# Mutating a nanobody against a putative gamma-glutamylcyclotransferase

The target was a putative gamma-glutamylcyclotransferase from Oxalobacteraceae.

Target sequence: MSTPIFTYGSLMFLQVWSRVVRGSYRSAPATLAGHARFALKDETYPGVIVQADSKVAGLLYFEVSAPDVAALDAFEGHEYRRVPVGVTLESGETVEAHTYLYLLPEKLSDSPWLPEAFQMERFIGSYCREKLGE

Starting nanobody, numbered sequentially: EVQLVESGGGLVQPGGSLRLSCAASGFTFSYYAMGWFRQAPGQEREFVAAISAFIGDTDYSDSAEGRFTISRDNAKNTVYLQMNSLKPEDTGVYFCARSLYAHPSDDYDVWGQGTQVTVSS

Co-folded model of the target and the binder:
């Protein structure tokens, strides 16, 4: 059993992804409509919430194994919930996938989260060490 | 619509340096891995370097390792190849390419028209 996973934050980066999952998976750019991505207050990573007329650009990882989905669930923790969503590939094809919806909107800032500004070393040094025991 | 345009090639003496640029348009540049390839006359096109999406992990051929540096500027939709310590063997047409994926692979679907690099005294 495998599941397509749409990522929009730290998991888009191979340096983070490969610390969480054991398998190797292809990924491709995709868009999630009806949602918005915001930076968390005082953190390096984002949350996505439902928001009409907005969309989120991210990466779709194809065919993620059940053990690796469980690892992703554990990594995201209790502030996120994995939910089914439809995402659109650059080809226009729609794929049924899962993504991680952020559950605590009060912790989101008003600022959009920008992938090009992601502070990878800060993220790995704090969040990854806490969640992965590194 | 999807377009890659290389520039920065030219004639240089052995030991010299060149910086190639590849301007991308028509797609969400930062989400794709990019590569540089080269082709000498009568030879097959060969891999030189690749860089993954976003911050970018890099990969190099044996001949490029230690002399060439691939980088990207996502704000300018541009990928670069800094070539140092050039040798006559580096002569060829250099092509920028877009991967189908966010991480380096052997699958490239869009190619530029190339820029000539000639290393000769």
């Amino acid at each position: 059993m495998s599941t397509p996973i749409f990522t929009y934050g730290s998991l888009m980066f191979l340096q983070v992804w490969s610390r969480v999952v054991r398998g190797s998976y292809r990924s491709a750019p995709a868009t999630l409509a009806g949602h918005a991505r915001f930076a968390l207050k005082d953190e390096t990573y984002p949350g996505v919430i439902v928001q009409a007329d907005s969309k989120v650009a991210g990466l779709l990882y194809f065919e993620v194994s059940a053990p690796d989905v469980a690892a992703l669930d554990a990594f995201e923790g209790h502030e996120y919930r994995r939910v089914p969503v439809g995402v659109t590939l650059e080809s226009g094809e729609t794929v049924e996938a899962h993504t991680y919806l952020y559950l605590l909107p009060e912790k989101l800032s008003d600022s959009p989260w920008l992938p090009e500004a992601f502070q990878m070393e800060r993220f790995i040094g704090s969040y990854c060490r806490e969640k992965l025991g590194e | 619509e999807v377009q890659l345009v290389e520039s920065g090639g030219g004639l240089v003496q052995p030991g010299g340096s060149l910086r190639l640029s590849c301007a991308a348009s028509g797609f969400t540049f930062s989400y794709y891995a990019m590569g540089w390839f080269r082709q000498a006359p009568g030879q097959e096109r060969e891999f030189v370097a690749a860089i993954s999406a976003f911050i970018g992990d890099t990969d190099y051929s044996d001949s490029a390792e230690g002399r060439f540096t691939i980088s990207r500027d996502n704000a300018k939709n541009t990928v670069y190849l800094q070539m140092n310590s050039l040798k006559p063997e580096d002569t060829g047409v250099y092509f920028c390419a877009r991967s189908l994926y966010a991480h380096p692979s052997d699958d490239y679907d869009v190619w530029g028209q190339g820029t000539q690099v000639t290393v000769s005294s």

All structures and binding effects here were computed rather than measured, so experiments might disagree.

## Tyr31Asn + Tyr101His + His103Tyr

The starting nanobody, the first template, had no reliable docked position, so its contacts were unknown. This mutant shortened Tyr31 in CDR1 and swapped two CDR3 rings. Following Tyr31Asn + Tyr101His + His103Tyr, the binder was predicted to bind less tightly. Its placement was also uncertain, leaving no structural explanation.

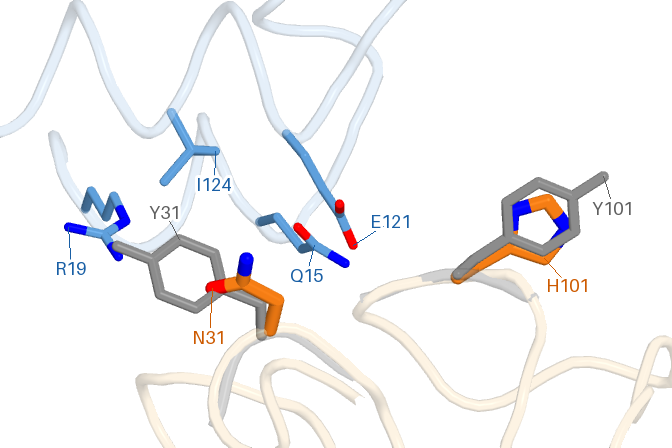
Tyr31Asn and Tyr101His near target Gln15, Arg19, Glu121 and Ile124, with old side chains gray, new ones orange and target residues blue. Each close-up shows one of several predicted models, with close polar atoms joined by dashes; a bond that most other predictions lack is treated as absent in the text.

## Tyr31Thr + Asp57Ser

Tyr31Thr + Asp57Ser put small hydroxyl side chains in place of a CDR1 ring and a CDR2 charge. In silico, affinity declined relative to the template, and no definite interface emerged.

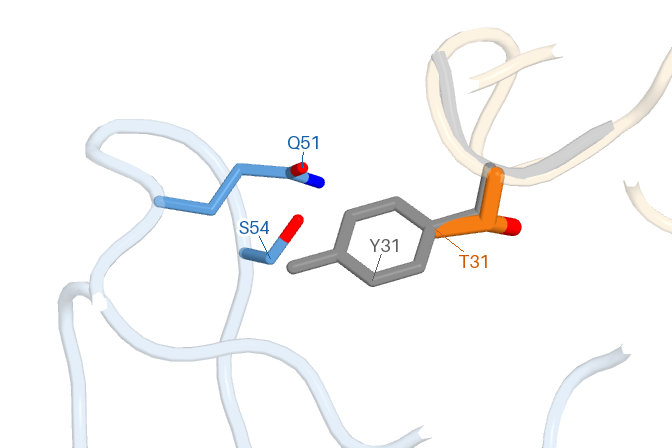
Tyr31Thr with target Gln51 and Ser54.

## Tyr31Asn + Phe54Leu + Ile55Val

Tyr31Asn returned with Phe54Leu + Ile55Val, which trimmed two hydrophobic CDR2 residues. For this mutant, predicted binding deteriorated. Lost nonpolar surface may have mattered, but the docking was too uncertain to tell.

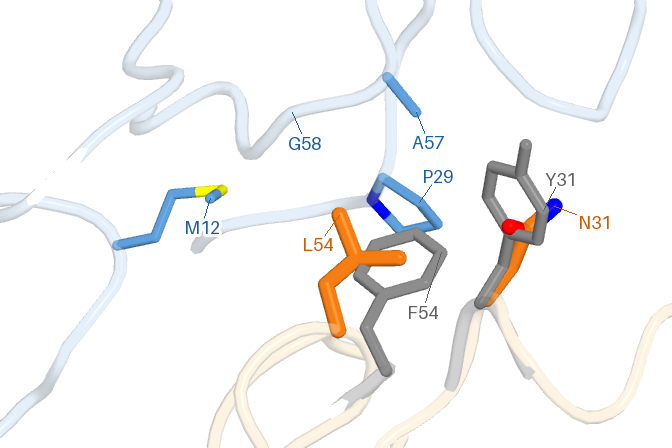
Tyr31Asn and Phe54Leu with target Met12, Pro29, Ala57 and Gly58.

## Tyr101Trp + His103Tyr

Tyr101Trp + His103Tyr enlarged two CDR3 side chains while keeping them aromatic. The mutant was expected to keep roughly the template's affinity. It found no clear binding mode and was not carried forward.

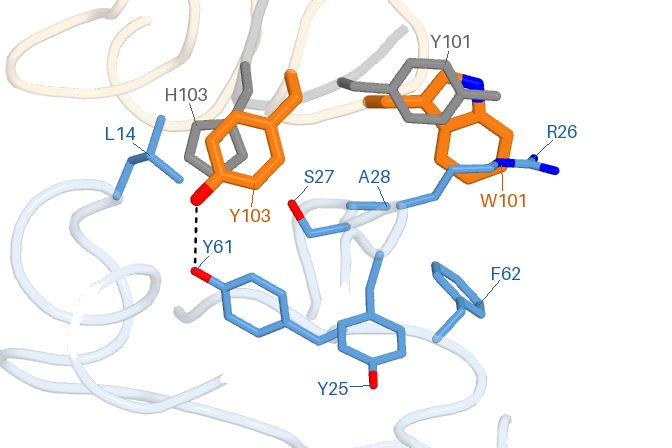
Tyr101Trp and His103Tyr with target Leu14, Arg26, Ser27 and Tyr61.

## Tyr32Asn + Arg98Thr

This pair removed a CDR1 ring and a positive charge at the base of CDR3. When Tyr32Asn + Arg98Thr was modeled, the complex was destabilized. There were no trustworthy contacts to explain why.

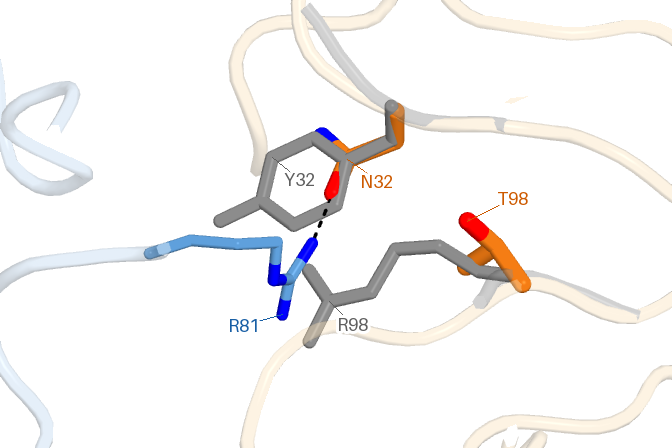
Tyr32Asn and Arg98Thr with target Arg81.

## Phe54Tyr + Asp57Leu

Within CDR2, Phe54Tyr added a hydroxyl and Asp57Leu exchanged a carboxylate for hydrocarbon. Relative to the template, the mutant was predicted to bind worse, again without a settled orientation.

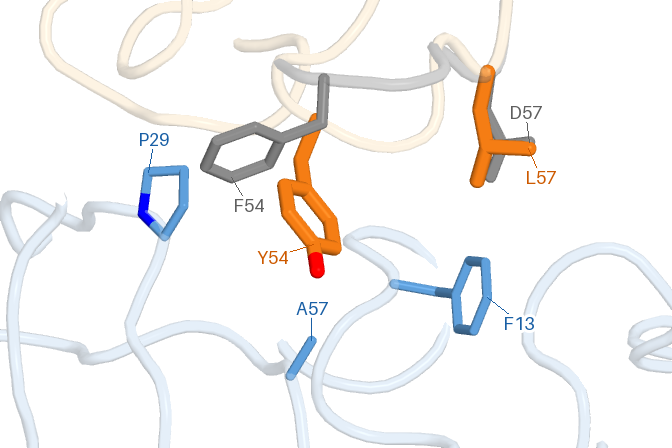
Phe54Tyr and Asp57Leu with target Phe13, Pro29 and Ala57.

## Tyr32Leu + Asp107Gln

Here a CDR1 aromatic became aliphatic and a CDR3 acid became neutral. Following Tyr32Leu + Asp107Gln, the binder was expected to hold the target less tightly. The interface remained unresolved.

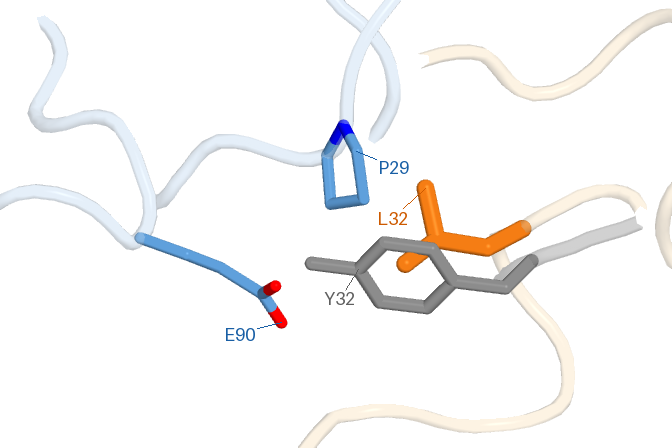
Tyr32Leu with target Pro29 and Glu90.

## Asp57Glu + Leu100Thr

Asp57Glu lengthened the CDR2 acid by one methylene, and Leu100Thr made a CDR3 residue smaller and more polar. In silico, affinity improved, and this mutant became the template.

The nanobody now docked convincingly. Its Glu57 lay against the target's helical Leu14 and Gln15, while Thr100 only grazed target Ala28. The longer acid may have reached the helix more easily, or threonine may have suited a largely unengaged position better than leucine; the two effects could not be separated.

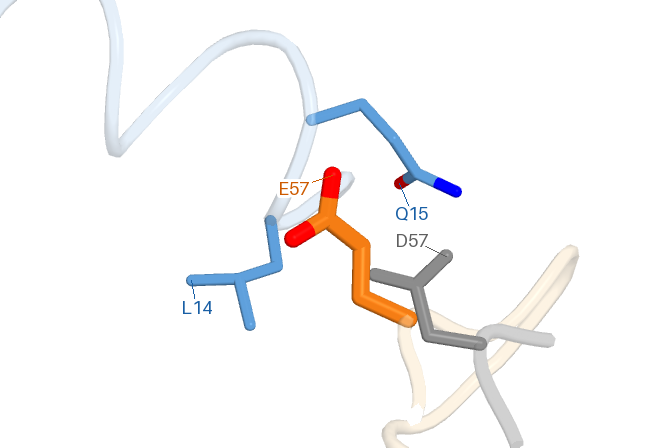
Asp57Glu with target Leu14 and Gln15.

## Tyr32Phe + Ser52Asp + Ile55Val

In the new template, Tyr32 rested on target Pro29 and Glu90, hydrogen-bonding to the latter. Binder Ser52 brushed target Leu14, and Ile55 met target Phe13 and Met120. For Tyr32Phe + Ser52Asp + Ile55Val, predicted binding deteriorated sharply, and the defined docking vanished. Phenylalanine lacked the hydroxyl for the Glu90 bond, though the added charge or shortened hydrophobe could also have hurt.

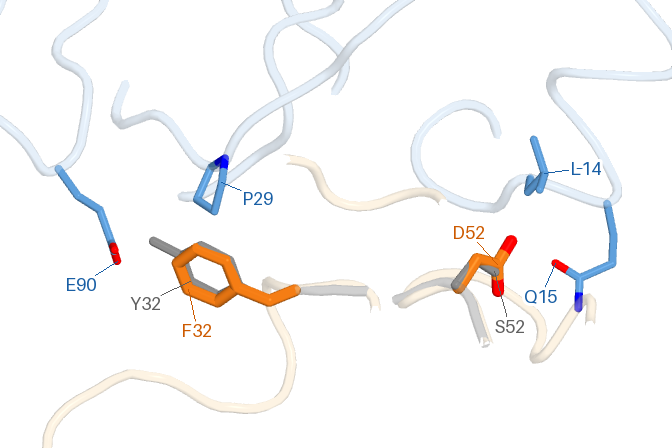
Tyr32Phe and Ser52Asp with target Leu14, Gln15, Pro29 and Glu90.

## Phe54Val + Gly56Leu

Binder Phe54 sat among target Met12, Phe13, Leu59 and Pro115, while Gly56 just reached target Gln15. The Phe54Val + Gly56Leu mutant was predicted to lose much of its affinity and could not be placed reliably. Valine was probably too small to cover that hydrophobic patch, and replacing glycine may have strained the loop.

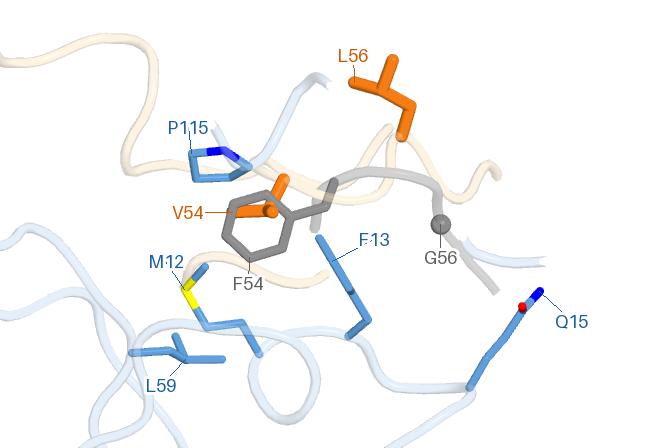
Phe54Val and Gly56Leu with target Met12, Phe13, Gln15, Leu59 and Pro115.

## Tyr32Ile + His103Phe

Tyr32Ile + His103Phe replaced the tyrosine bonded to target Glu90 and a histidine that touched target Leu14 and Tyr61, hydrogen-bonding to Tyr61. When the pair was modeled, the complex was strongly destabilized and lost its clear geometry. Neither new side chain could hydrogen-bond, which suggested that nonpolar bulk was insufficient at one or both sites.

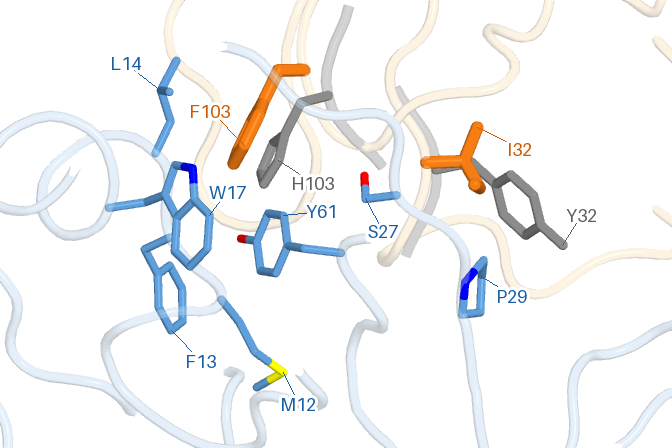
Tyr32Ile and His103Phe with target Met12, Leu14, Pro29 and Tyr61.

## Tyr32Val + Ala102Lys + Asp107Arg

Binder Tyr32 was changed again, along with two CDR3 residues. Ala102 touched target Leu59 and shared a backbone hydrogen bond with target Ser27, while Asp107 formed a salt bridge with target Arg26. Relative to the template, Tyr32Val + Ala102Lys + Asp107Arg was predicted to bind far worse, with no dependable docking. Plausible causes included the missing tyrosine hydroxyl, crowding by lysine and repulsion between the arginines.

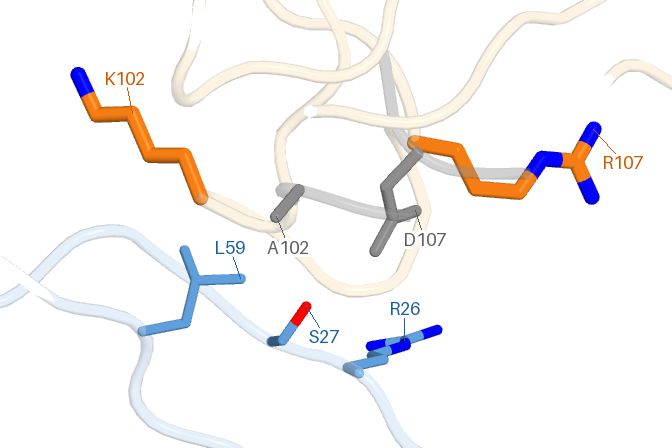
Ala102Lys and Asp107Arg with target Arg26, Ser27 and Leu59.

## Pro104Ala + Asp107Glu

Binder Pro104 made only glancing contact with target Leu14, and Asp107 held the bridge to target Arg26. Following Pro104Ala + Asp107Glu, the binder was predicted to bind more tightly, and it became the template.

Neither new residue kept a steady target contact, so the salt bridge was apparently dispensable. The contacts did not explain the gain, although removing proline might have let CDR3 relax.

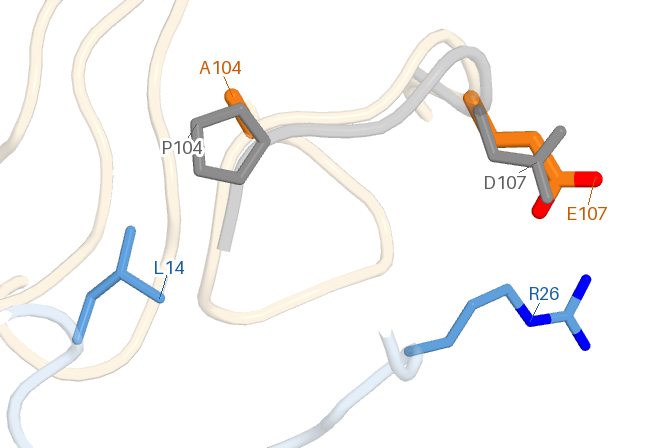
Pro104Ala and Asp107Glu with target Leu14 and Arg26.

## Tyr31Ile + Arg98Lys + Tyr101Val

Binder Tyr31 spread over target Met12, Pro29, Ala57, Gly58 and Leu59, hydrogen-bonding to the Ala57 backbone. Arg98 skimmed target Glu90, and Tyr101 leaned on target Arg26 and Ser27. In silico, the affinity of Tyr31Ile + Arg98Lys + Tyr101Val declined steeply, and its placement became uncertain. The two beta-branched replacements may have fitted poorly against the target's strands.

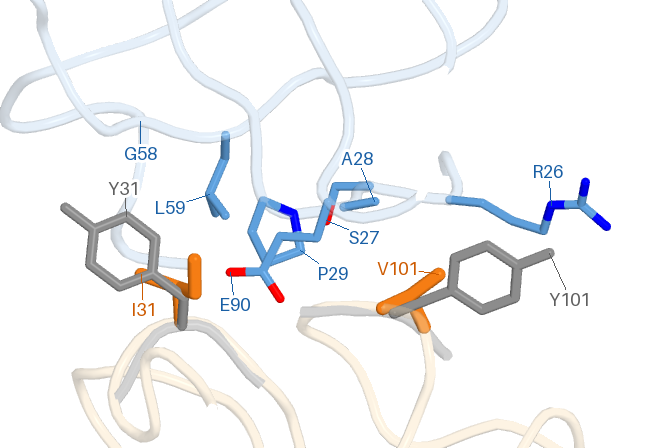
Tyr31Ile and Tyr101Val with target Arg26, Ser27, Pro29, Gly58 and Leu59.

## Tyr31Met + Tyr101Ser + Asp109Thr

Tyr31Met + Tyr101Ser + Asp109Thr changed the same two strand-facing tyrosines and an aspartate with no persistent target contact. For this mutant, predicted binding improved greatly, making it the template.

Met31 kept the packing against target Pro29, Ala57 and Gly58, without tyrosine's hydrogen bond. Ser101 hydrogen-bonded to both the backbone and side chain of target Ser27, while Thr109 stayed unengaged. Elsewhere, binder Glu57 gained a hydrogen bond to target Gln15, Phe54 regained contact with target Pro115, Ile55 traded target Met120 for Glu116, and Ala102 lost its backbone bond to target Ser27. Flexible methionine and compact serine plausibly seated the loops better, though no single mutation could be credited.

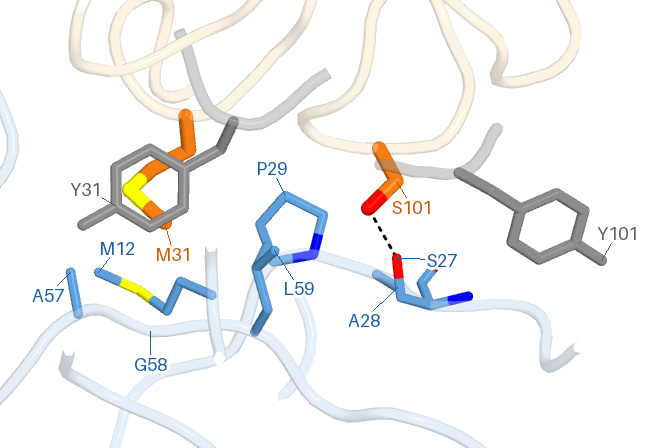
Tyr31Met and Tyr101Ser with target Ser27, Pro29, Ala57 and Gly58.

## Met31Trp + Phe54Leu + His103Phe

Binder Met31 covered target Pro29, Ala57 and Gly58, and Phe54 occupied its hydrophobic patch. Binder His103, still against target Leu14 and Tyr61, now hydrogen-bonded to the backbone of target Met12. The Met31Trp + Phe54Leu + His103Phe mutant was expected to lose a great deal of affinity and had no credible binding mode. Tryptophan's bulk, leucine's smaller surface and the missing histidine bond were all possible causes.

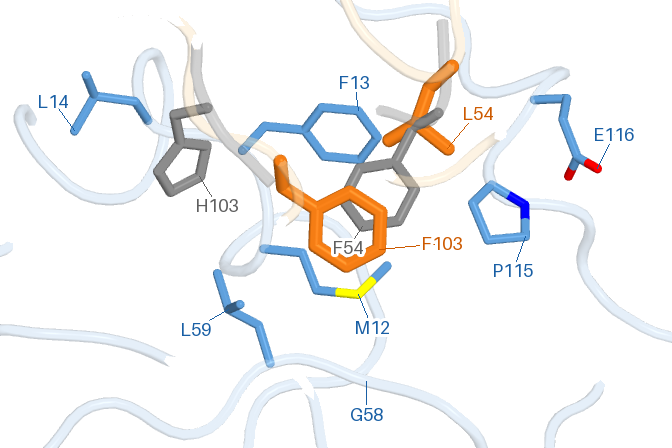
Phe54Leu and His103Phe with target Met12, Phe13, Leu14, Leu59 and Pro115.

## Ser99Gly + His103Phe

Ser99Gly changed a residue with no lasting target contact, while His103Phe again replaced the partner of target Met12. When this mutant was modeled, the complex was severely destabilized and its orientation became unclear. A third loss involving His103Phe pointed to a need for a polar ring, although glycine could also have loosened CDR3.

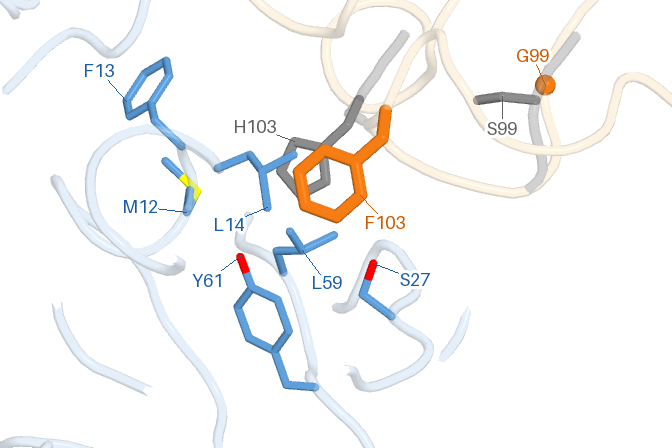
Ser99Gly and His103Phe with target Met12, Leu14 and Tyr61.

## The final design and what the target favored

The best design carried Tyr31Met + Asp57Glu + Leu100Thr + Tyr101Ser + Pro104Ala + Asp107Glu + Asp109Thr. It had a confidently modeled interface and was predicted to bind far better than the starting nanobody.

Final sequence: EVQLVESGGGLVQPGGSLRLSCAASGFTFSMYAMGWFRQAPGQEREFVAAISAFIGETDYSDSAEGRFTISRDNAKNTVYLQMNSLKPEDTGVYFCARSTSAHASDEYTVWGQGTQVTVSS

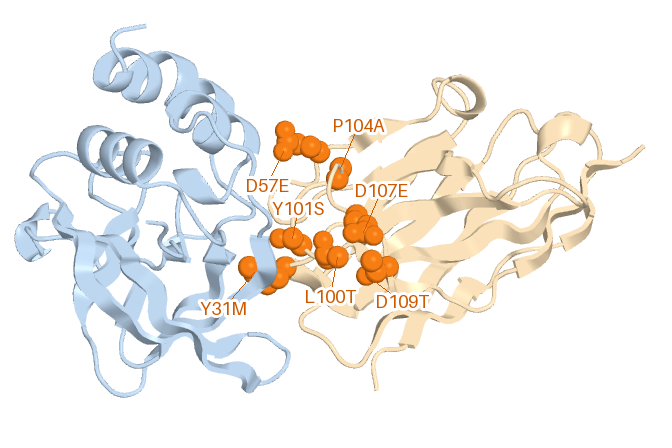
The final complex, with the target pale blue, the binder pale orange and mutated side chains as orange spheres.

The predictions favored hydrophobic packing supported by well-placed hydrogen bonds. The packing came from an aromatic Phe54 on target Met12, Phe13, Leu59 and Pro115, with Ile55 alongside on target Phe13, Glu116 and Phe118. A flexible Met31 and a small Ala102 covered the target's strands around Pro29 and Leu59.

Among the binder's polar groups, the models favored hydroxyls at Thr28 and Tyr32 for target Glu90, a long acid at position 57 for target Gln15, a compact serine at 101 for target Ser27, and histidine at 103 for the target's Met12 backbone.

They argued against replacing binder Tyr32 or Phe54, and against phenylalanine at 103, beta-branching at 31 and 101, or positive charges at 102 and 107. Each warning was an inference, since every mutant carried several mutations. Nor did every contact need preserving: predicted affinity rose in mutants that gave up a salt bridge or two interface tyrosines.